The target is a STAS/SEC14 domain-containing protein from a Methylocystaceae bacterium.

Target sequence: MIILDTDFAPWEGERPTGRVQFSVYDEQVLKYNISGCVDKTLLDVYGSIHEPALQKIKQNGGSWYALFVFKNVTEVTDEALDAIYHYLTALKEKQLLSQYSALVFPNEITISKDKQLAFIECFNKAGASCKSFDRESVALDWLFSCSLS

Starting antibody Fv, numbered sequentially along each chain: VH: DVQLQESGPSLVKPSQTLSLTCSVTGDSITDIYLSWIRKFPGNRLEYMGFVDDDGHSSYNPSLKSRISITRDTSKNQYYLDLNSVTTEDTATYYCANDNGQYWGQGTLVTVSA VL: DIVLTQSPATLSVTPGNSVSLSCRASQSVAFLLHWYQQKSHESPRLLIKYAKNLMSGIPSRFSGSGSGTDFTLSINSVETEDFGMYFCQQTSAFPATFGGGTKLEIK

A model of the two together, with the target as the first chain:
Amino acid sequence: MIILDTDFAPWEGERPTGRVQFSVYDEQVLKYNISGCVDKTLLDVYGSIHEPALQKIKQNGGSWYALFVFKNVTEVTDEALDAIYHYLTALKEKQLLSQYSALVFPNEITISKDKQLAFIECFNKAGASCKSFDRESVALDWLFSCSLS
Amino acid sequence: DVQLQESGPSLVKPSQTLSLTCSVTGDSITDIYLSWIRKFPGNRLEYMGFVDDDGHSSYNPSLKSRISITRDTSKNQYYLDLNSVTTEDTATYYCANDNGQYWGQGTLVTVSA
Amino acid sequence: DIVLTQSPATLSVTPGNSVSLSCRASQSVAFLLHWYQQKSHESPRLLIKYAKNLMSGIPSRFSGSGSGTDFTLSINSVETEDFGMYFCQQTSAFPATFGGGTKLEIK
């Protein structure tokens, strides 16, 4: 079930060309589909709707793990990486940061390995256990192995 | 633009399986979360479940193991199977993208002896 | 499941007057509440997403307000094409659920 979609968020500025779609995968895992240009504007739109939704999910008694799938992502700006880190830190302070986060960078993705590592580092520095994978199935296997420990 | 169209039988006997197809035009199946919703007599709407962009499905607990939602990416088609139907499953069935932006026209399925 | 209670069940109005339709949730849904219109023999049409975000192509006489448990759909100066059923839907907890609907009819 789709919970949030940045294309539908109320926004009074120039809209981003990128998109984040946030959905229930199962009882323990939330799935994020990320596409297009990941810039600061996208993260501002995302942050405006995402944190309130996480508050509600937590109130429903759920613990969750996060699966981030980079679908057709064309660019990630340095400003976006800074914004991600600050946002994740804010989520950690509010006890909304997922314990385990899996990032899926498919083999055809054009984002440099340096930027992929920077994403992983943002999560780990903010206090989440984060790993990257080239396939969603392997990422899910890892997340479920974490839930058993 | 995306267009959705339900198809299948309009009459099903009790204890049989209700099987419906949703055909999608104007977009690729790999980009759509597809949900099935039904409207009972008396205007009650029920969210039945969805299949995501990778083929993973989740179902309303009220339907438990009676329901299956699947897809065929080569045909841009989604399928609903509802097993062991009773007259209480009589409803108009809709397919929709899960964000609610696009809906099929709906198909009335009557379950009767 | 989260129960959504819509009131009134039926609302009779003279075209040109303004109305408000209520949706109340059994627990907080934050802003994750949406409004649909369904006219006779038609499919549901999404009017408002996330409590107050008016969808493209929907007339500006429609507006949404509220958060948490109490939500309102307002129609300023009702037009003849507005008559039909209105449903709220929550997507804060799986499964998504719908309200019982409000029928808007000519007085």

All structures here are predictions, and computation rather than experiment decides whether a swap helps, harms or leaves binding unchanged.

## Step 1: H:Asp53Tyr

The swap H:Asp53Tyr, in CDR-H2, ranks far lower than the starting design. (H: and L: mark the antibody's heavy and light chains, and unprefixed residues belong to the target.) The aspartate forms salt bridges with Lys31 and Lys71 and a hydrogen bond with Asn33, all on target strands. The variant cannot be placed reliably on the target, so its contacts are unknown, but a bulky neutral ring is probably a poor substitute for a carboxylate between lysines. The starting design remains the template, the best design so far and the one on which the next swap is made.

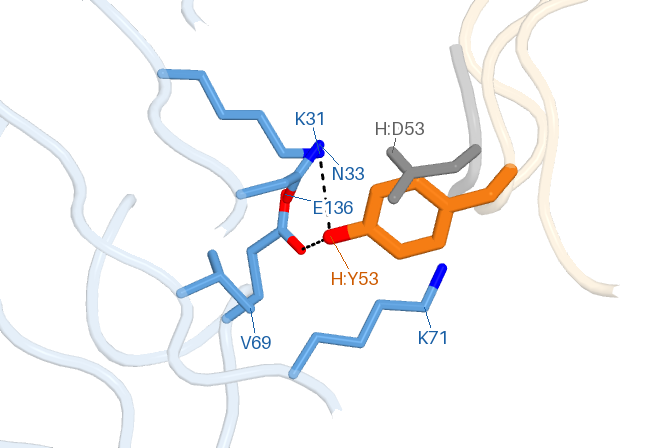
H:Asp53Tyr, with the old side chain in gray, the new one in orange and target residues, including Lys31, Asn33 and Lys71, in blue. Here and below, any dashes link polar atoms that lie close in one sampled model; the description keeps to bonds found in a majority of the models.

## Step 2: L:Ala93Asp

With L:Ala93Asp in CDR-L3, the design ranks higher. The alanine only grazes Met1 and Asn60, whereas the aspartate forms a salt bridge with Lys56 and a hydrogen bond with Asn60. The gain probably comes from giving these polar helix residues a partner, which a methyl group cannot be. The swap joins the template.

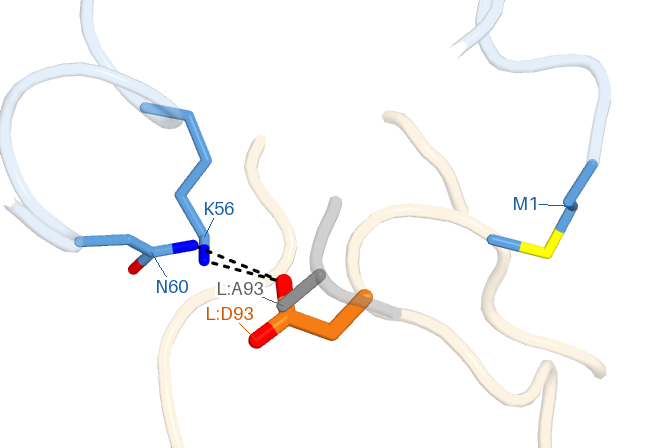
L:Ala93Asp beside target Met1, Lys56 and Asn60.

## Step 3: H:Asn99Asp

H:Asn99Asp, in CDR-H3, ranks far lower than the template. The asparagine lies against Ile2 and Phe8 and hydrogen-bonds to Asp5, and the variant yields no dependable model of the complex. Aspartate has nearly the same shape as asparagine, but it lacks the amide's hydrogen-bond donor and would bring a negative charge up to Asp5. An attraction plausibly becomes a repulsion, and the asparagine stays.

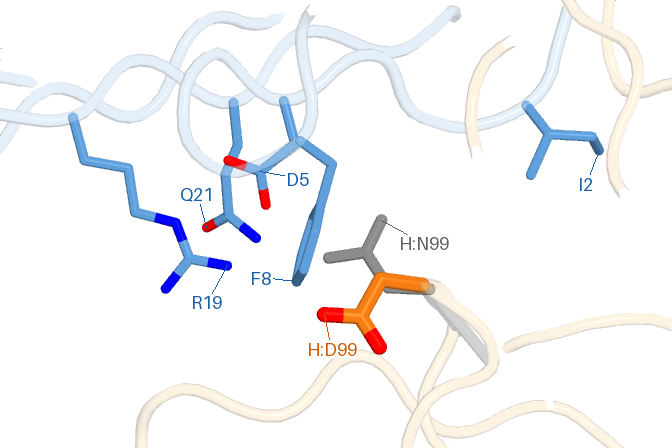
H:Asn99Asp with target Ile2, Asp5, Phe8, Arg19 and Gln21.

## Step 4: L:Ser92Glu

Introducing L:Ser92Glu into CDR-L3 puts the design far lower in the ranking. The serine makes only glancing contact with Ile3 and Lys56, and the variant's position on the target is uncertain, so the contacts do not explain the drop. Glutamate may be too long for the site, or may sit badly beside the acidic L:Asp93. A nearby lysine is evidently no guarantee that an added acid will help. The template is unchanged.

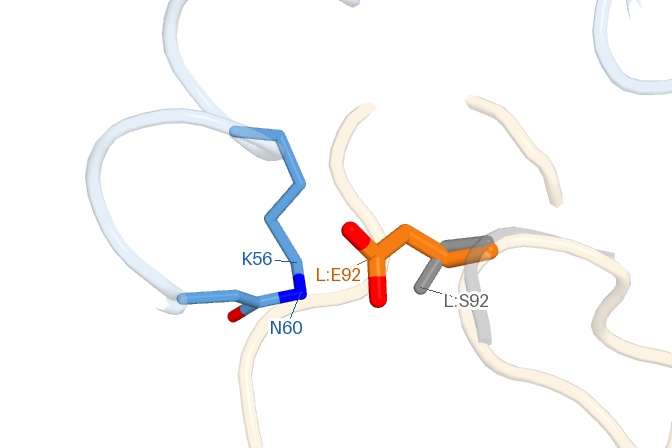
L:Ser92Glu, laid onto the earlier design's pose, near target Lys56 and Asn60.

## Step 5: H:Asp53Tyr

H:Asp53Tyr, now made on the template carrying L:Asp93, again ranks far lower. This time the new contacts can be examined. The tyrosine keeps a hydrogen bond to Asn33 and rests against Asn33 and Lys71, but the salt bridges to Lys31 and Lys71 are gone. Elsewhere, H:Tyr33 loses its hold on Ser23 and H:Asp98 its packing against Ile2, while H:Asp31 gains contact with Lys71 and L:Leu32 with Leu4. The added packing apparently cannot make up for the lost charge pairing and the disturbed neighbours, so the aspartate is retained.

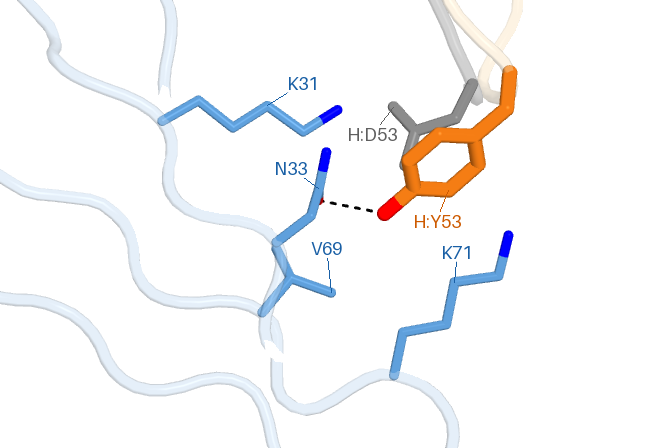
H:Asp53Tyr among target Lys31, Asn33, Val69 and Lys71.

## Step 6: L:Tyr50Glu + L:Ser92Gly

The pair L:Tyr50Glu + L:Ser92Gly ranks far lower. L:Tyr50, in CDR-L2, hydrogen-bonds to the backbone of Ile3 and Asp5 while its ring nestles against Leu4, Phe8 and Ala9. L:Ser92 only brushes the target. No trustworthy complex emerges for the variant. Glutamate would put a charge against a largely nonpolar patch, and glycine could loosen CDR-L3, but the effects cannot be separated. Neither swap is kept.

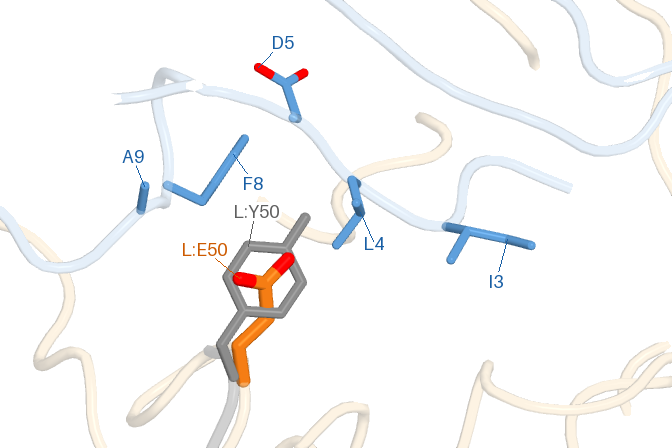
L:Tyr50Glu, superimposed on the earlier design's pose, with target Ile3, Leu4, Asp5, Phe8 and Ala9.

## Step 7: L:Asn53Thr + L:Ala96Ser

Together, L:Asn53Thr + L:Ala96Ser rank far lower than the template. In CDR-L2, threonine preserves the asparagine's hydrogen bond to the Phe8 backbone but gives up its contact with Pro10. In CDR-L3, serine just reaches Met1, as alanine does. The hydrogen bond from H:Asn99 to Asp5 also disappears. These losses may contribute, although they look modest for so large a fall, and neither swap can be singled out. Both are discarded.

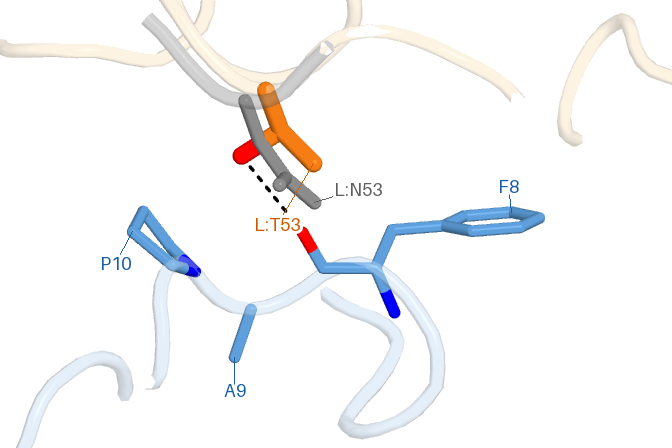
L:Asn53Thr next to target Phe8, Ala9 and Pro10.

## Step 8: L:Phe31Val + L:Tyr50Phe

The variant L:Phe31Val + L:Tyr50Phe ranks far lower. In the template, L:Phe31 of CDR-L1 covers a hydrophobic patch formed by Leu4, Ile49 and Pro52, which the smaller valine would probably fill less well. Phenylalanine at L:50 keeps the ring but lacks the hydroxyl suited to bonding with the backbone of Ile3 and Asp5. The prediction settles on no clear binding arrangement, and either loss, or both, could be responsible. The original aromatic residues stay.

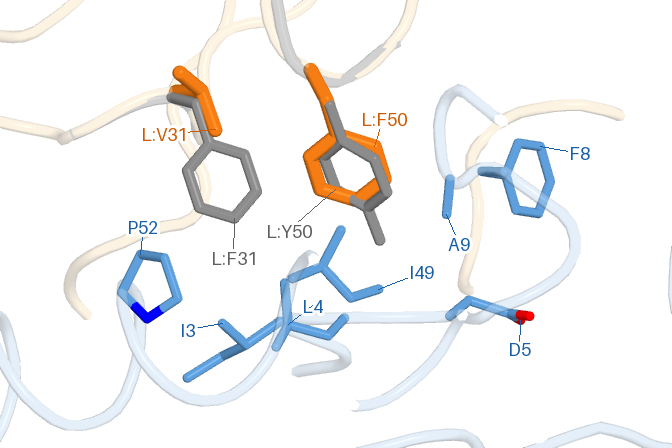
L:Phe31Val + L:Tyr50Phe, laid onto the earlier design's pose, with target residues including Leu4, Asp5, Phe8, Ile49 and Pro52.

## Step 9: L:Lys49Trp

A framework swap, L:Lys49Trp, ranks far lower and is dropped. The lysine lies against Phe8, a reminder that its long hydrocarbon stem can serve as a packing surface. The tryptophan variant has no reliable placement on the target. One possibility is that a rigid indole cannot fit where a slender, flexible chain does, and the lost positive charge may matter too.

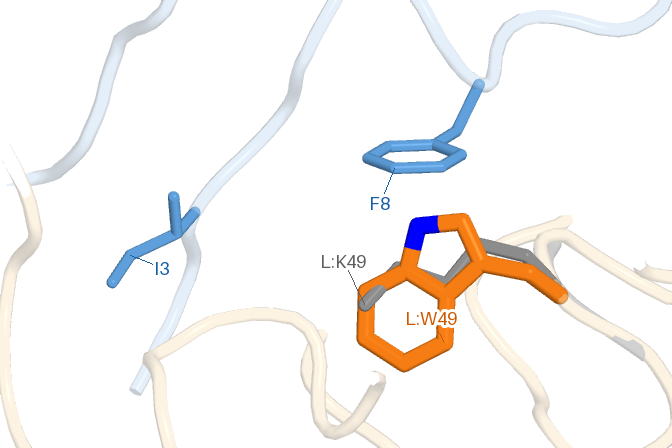
L:Lys49Trp near target Ile3 and Phe8.

## Step 10: L:Ala30Ile

L:Ala30Ile, in CDR-L1, ranks higher than the template. Alanine has no consistent contact with the target, while isoleucine reaches Pro52 and Ala53 on a helix. The larger nonpolar side chain probably helps by extending the hydrophobic contact that its neighbour L:Phe31 already makes. The template now carries L:Ile30 along with L:Asp93.

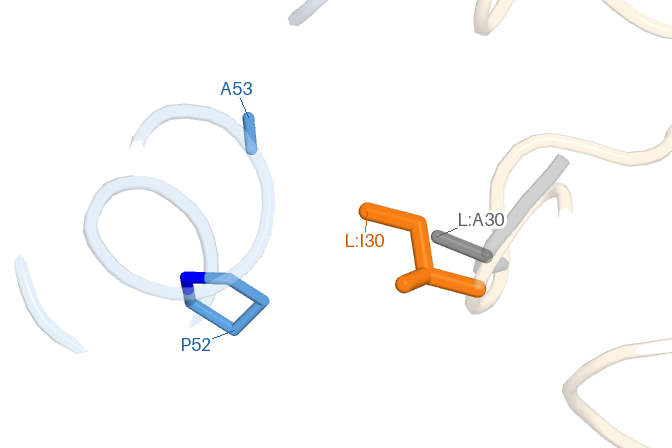
L:Ala30Ile beside target Pro52 and Ala53.

## Step 11: L:Asp93Glu

The ranking holds about level with L:Asp93Glu. Glutamate reproduces the aspartate's salt bridge to Lys56 and hydrogen bond to Asn60. Elsewhere, H:His56 and H:Ser58 gain hydrogen bonds to the Tyr25 backbone, and L:Tyr50 loses its bond to the Ile3 backbone. Taken with step 2, this suggests that the carboxylate matters more here than the length of the chain bearing it. With no clear gain, the template keeps aspartate.

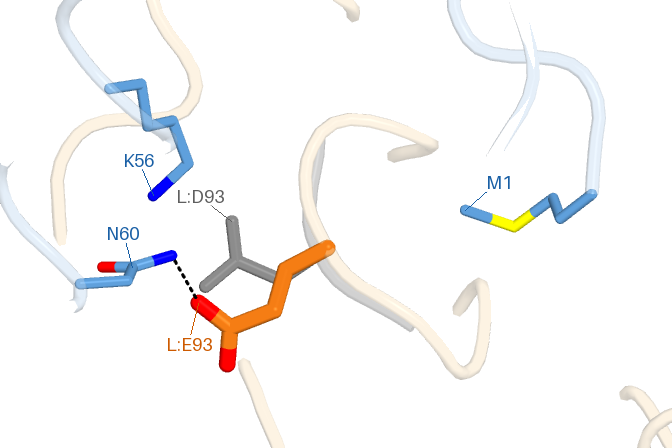
L:Asp93Glu with target Met1, Lys56 and Asn60.

## Step 12: H:His56Lys

H:His56Lys, in CDR-H2, ranks about the same as the template. Like the histidine, the lysine leans on Tyr25, and it also touches Asp26. L:Lys52 picks up contact with Pro10, but H:Asp52 loses its salt bridge to Lys31. The gains and losses may offset each other, or the position may simply be tolerant. The swap is not carried forward.

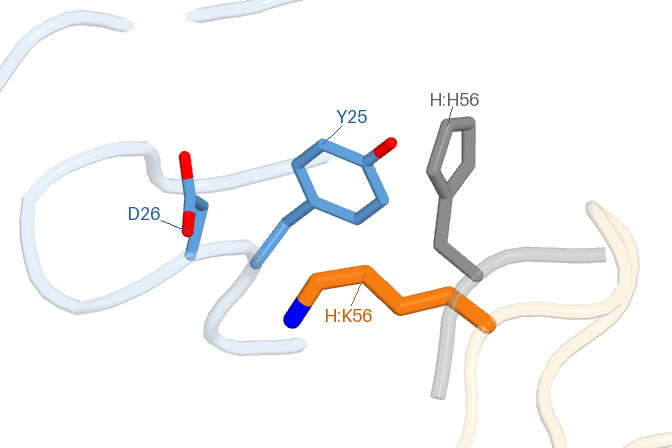
H:His56Lys alongside target Tyr25 and Asp26.

## Step 13: L:Phe94Leu

With L:Phe94Leu in CDR-L3, the design ranks far lower. Phenylalanine sits against Met1, whereas leucine meets Ile2. Other contacts move in the same direction: H:Phe50 shifts from Met1 to Ile2, and H:Tyr33 from Ile2 to Ile3. H:Tyr47 also gains contact with Ile2, and H:Asp98 loses its hydrogen bond to that residue's backbone. The target's N-terminal strand appears to slip by one residue, which suggests that the aromatic ring helps hold it in register. Phenylalanine remains in the template.

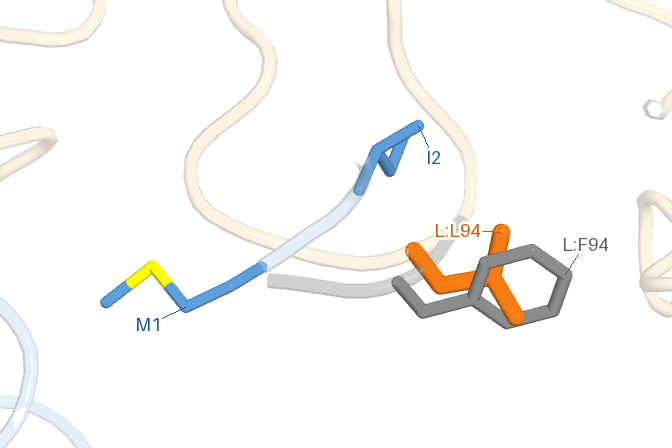
L:Phe94Leu next to target Met1 and Ile2.

## Step 14: L:Ser28Phe + L:Lys49Asp

The combination L:Ser28Phe + L:Lys49Asp ranks far lower. L:Ser28, in CDR-L1, hydrogen-bonds to Lys56 through its own backbone, and L:Lys49 flanks Phe8. The variant's complex is too uncertain to interpret. A backbone bond could survive a new side chain, although a large ring might disturb the loop. Aspartate at L:49 removes the long, positively charged side chain, as tryptophan does in step 9, but this step does not isolate its effect. Both swaps are set aside.

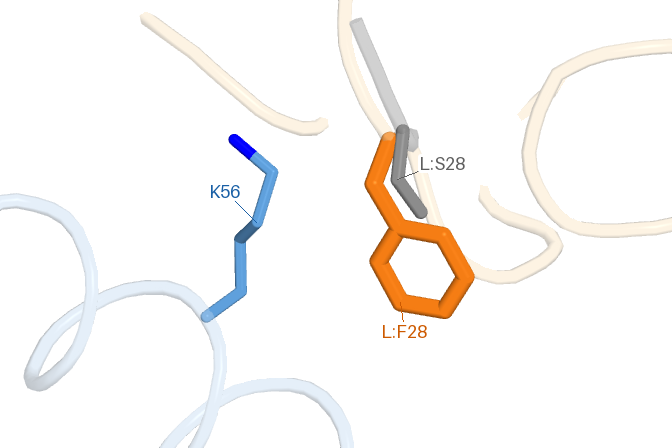
L:Ser28Phe, overlaid on the earlier design's pose, near target Lys56.

## Step 15: H:Tyr33His + H:Gln101Asp

The pair H:Tyr33His + H:Gln101Asp ranks higher. In CDR-H1, the tyrosine contacts Ile2 and Ser23 and hydrogen-bonds to Ser23. Histidine keeps the Ile2 contact and bonds to Asn33 instead. In CDR-H3, aspartate lies against Phe8 just as glutamine does. Around them, the H:Thr30 backbone gains a hydrogen bond to Lys71, H:His56 bonds to the Tyr25 backbone, and H:Tyr47 meets Met1 as L:Thr91 leaves it. The heavy chain may be settling more snugly against the target's strands, though neither swap can take the credit alone. Both enter the template.

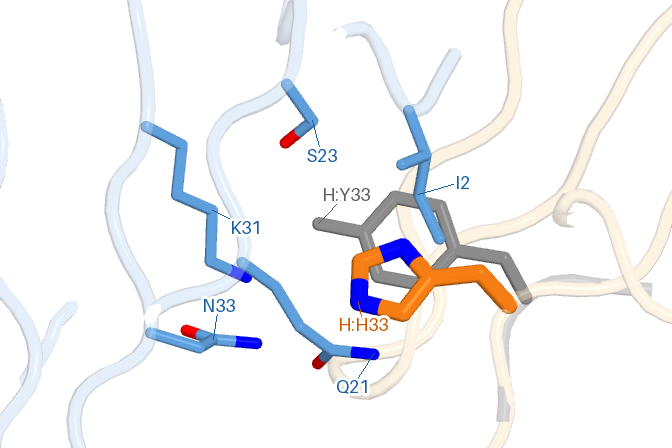
H:Tyr33His among target Ile2, Gln21, Ser23, Lys31 and Asn33.

## What the predictions favor

The best design combines H:Tyr33His + H:Gln101Asp + L:Ala30Ile + L:Ala93Asp. It ranks far higher than the starting antibody, and its interface is predicted with confidence.

Final sequence: VH: DVQLQESGPSLVKPSQTLSLTCSVTGDSITDIHLSWIRKFPGNRLEYMGFVDDDGHSSYNPSLKSRISITRDTSKNQYYLDLNSVTTEDTATYYCANDNGDYWGQGTLVTVSA VL: DIVLTQSPATLSVTPGNSVSLSCRASQSVIFLLHWYQQKSHESPRLLIKYAKNLMSGIPSRFSGSGSGTDFTLSINSVETEDFGMYFCQQTSDFPATFGGGTKLEIK

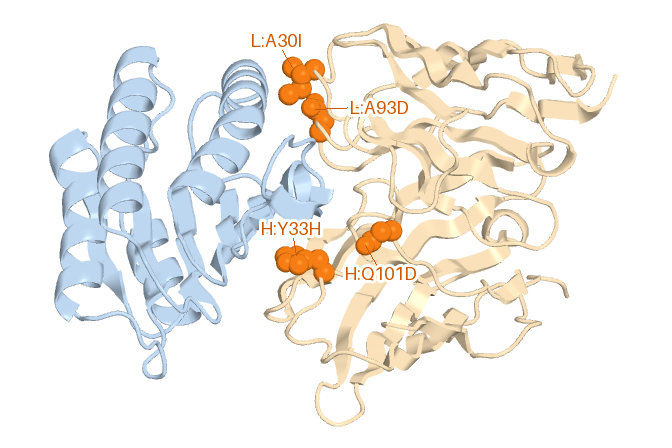
The whole final complex, with the target in pale blue, the antibody in pale orange and the side chains that differ from the start as orange spheres.

The predictions favor a binder that surrounds the target's N-terminal segment with aromatic rings and well-placed hydrogen bonds. L:Phe94, H:Phe50 and H:Tyr47 gather around Met1, while H:Asp98 and L:Tyr50 bond to the backbone that follows. L:Tyr50, L:Lys49 and H:Asn99 help enclose Phe8, and the neutral amide of H:Asn99 also partners Asp5. On the nearby helical surface, large nonpolar side chains at L:30 and L:31 cover Ile49, Pro52 and Ala53.

Acidic residues are favored where they pair directly with the target's lysines. H:Asp53 bridges Lys31 and Lys71, supported by H:Asp52 and H:Asp31, and either aspartate or glutamate at L:93 serves Lys56 and Asn60. Histidine at H:33 and aspartate at H:101 are supported only as a pair, and H:56 accepts histidine or lysine.

The predictions disfavor trading the charge at H:53 for a ring, adding an acid at H:99 or L:92, putting tryptophan at L:49, or reducing L:Phe94 to leucine. Replacing L:Tyr50, L:Phe31 or L:Asn53 also looks risky, although that evidence comes only from paired swaps. The clearest gains in predicted binding come from leaving these anchors intact and giving small, underused residues beside them a side chain that matches the target surface opposite.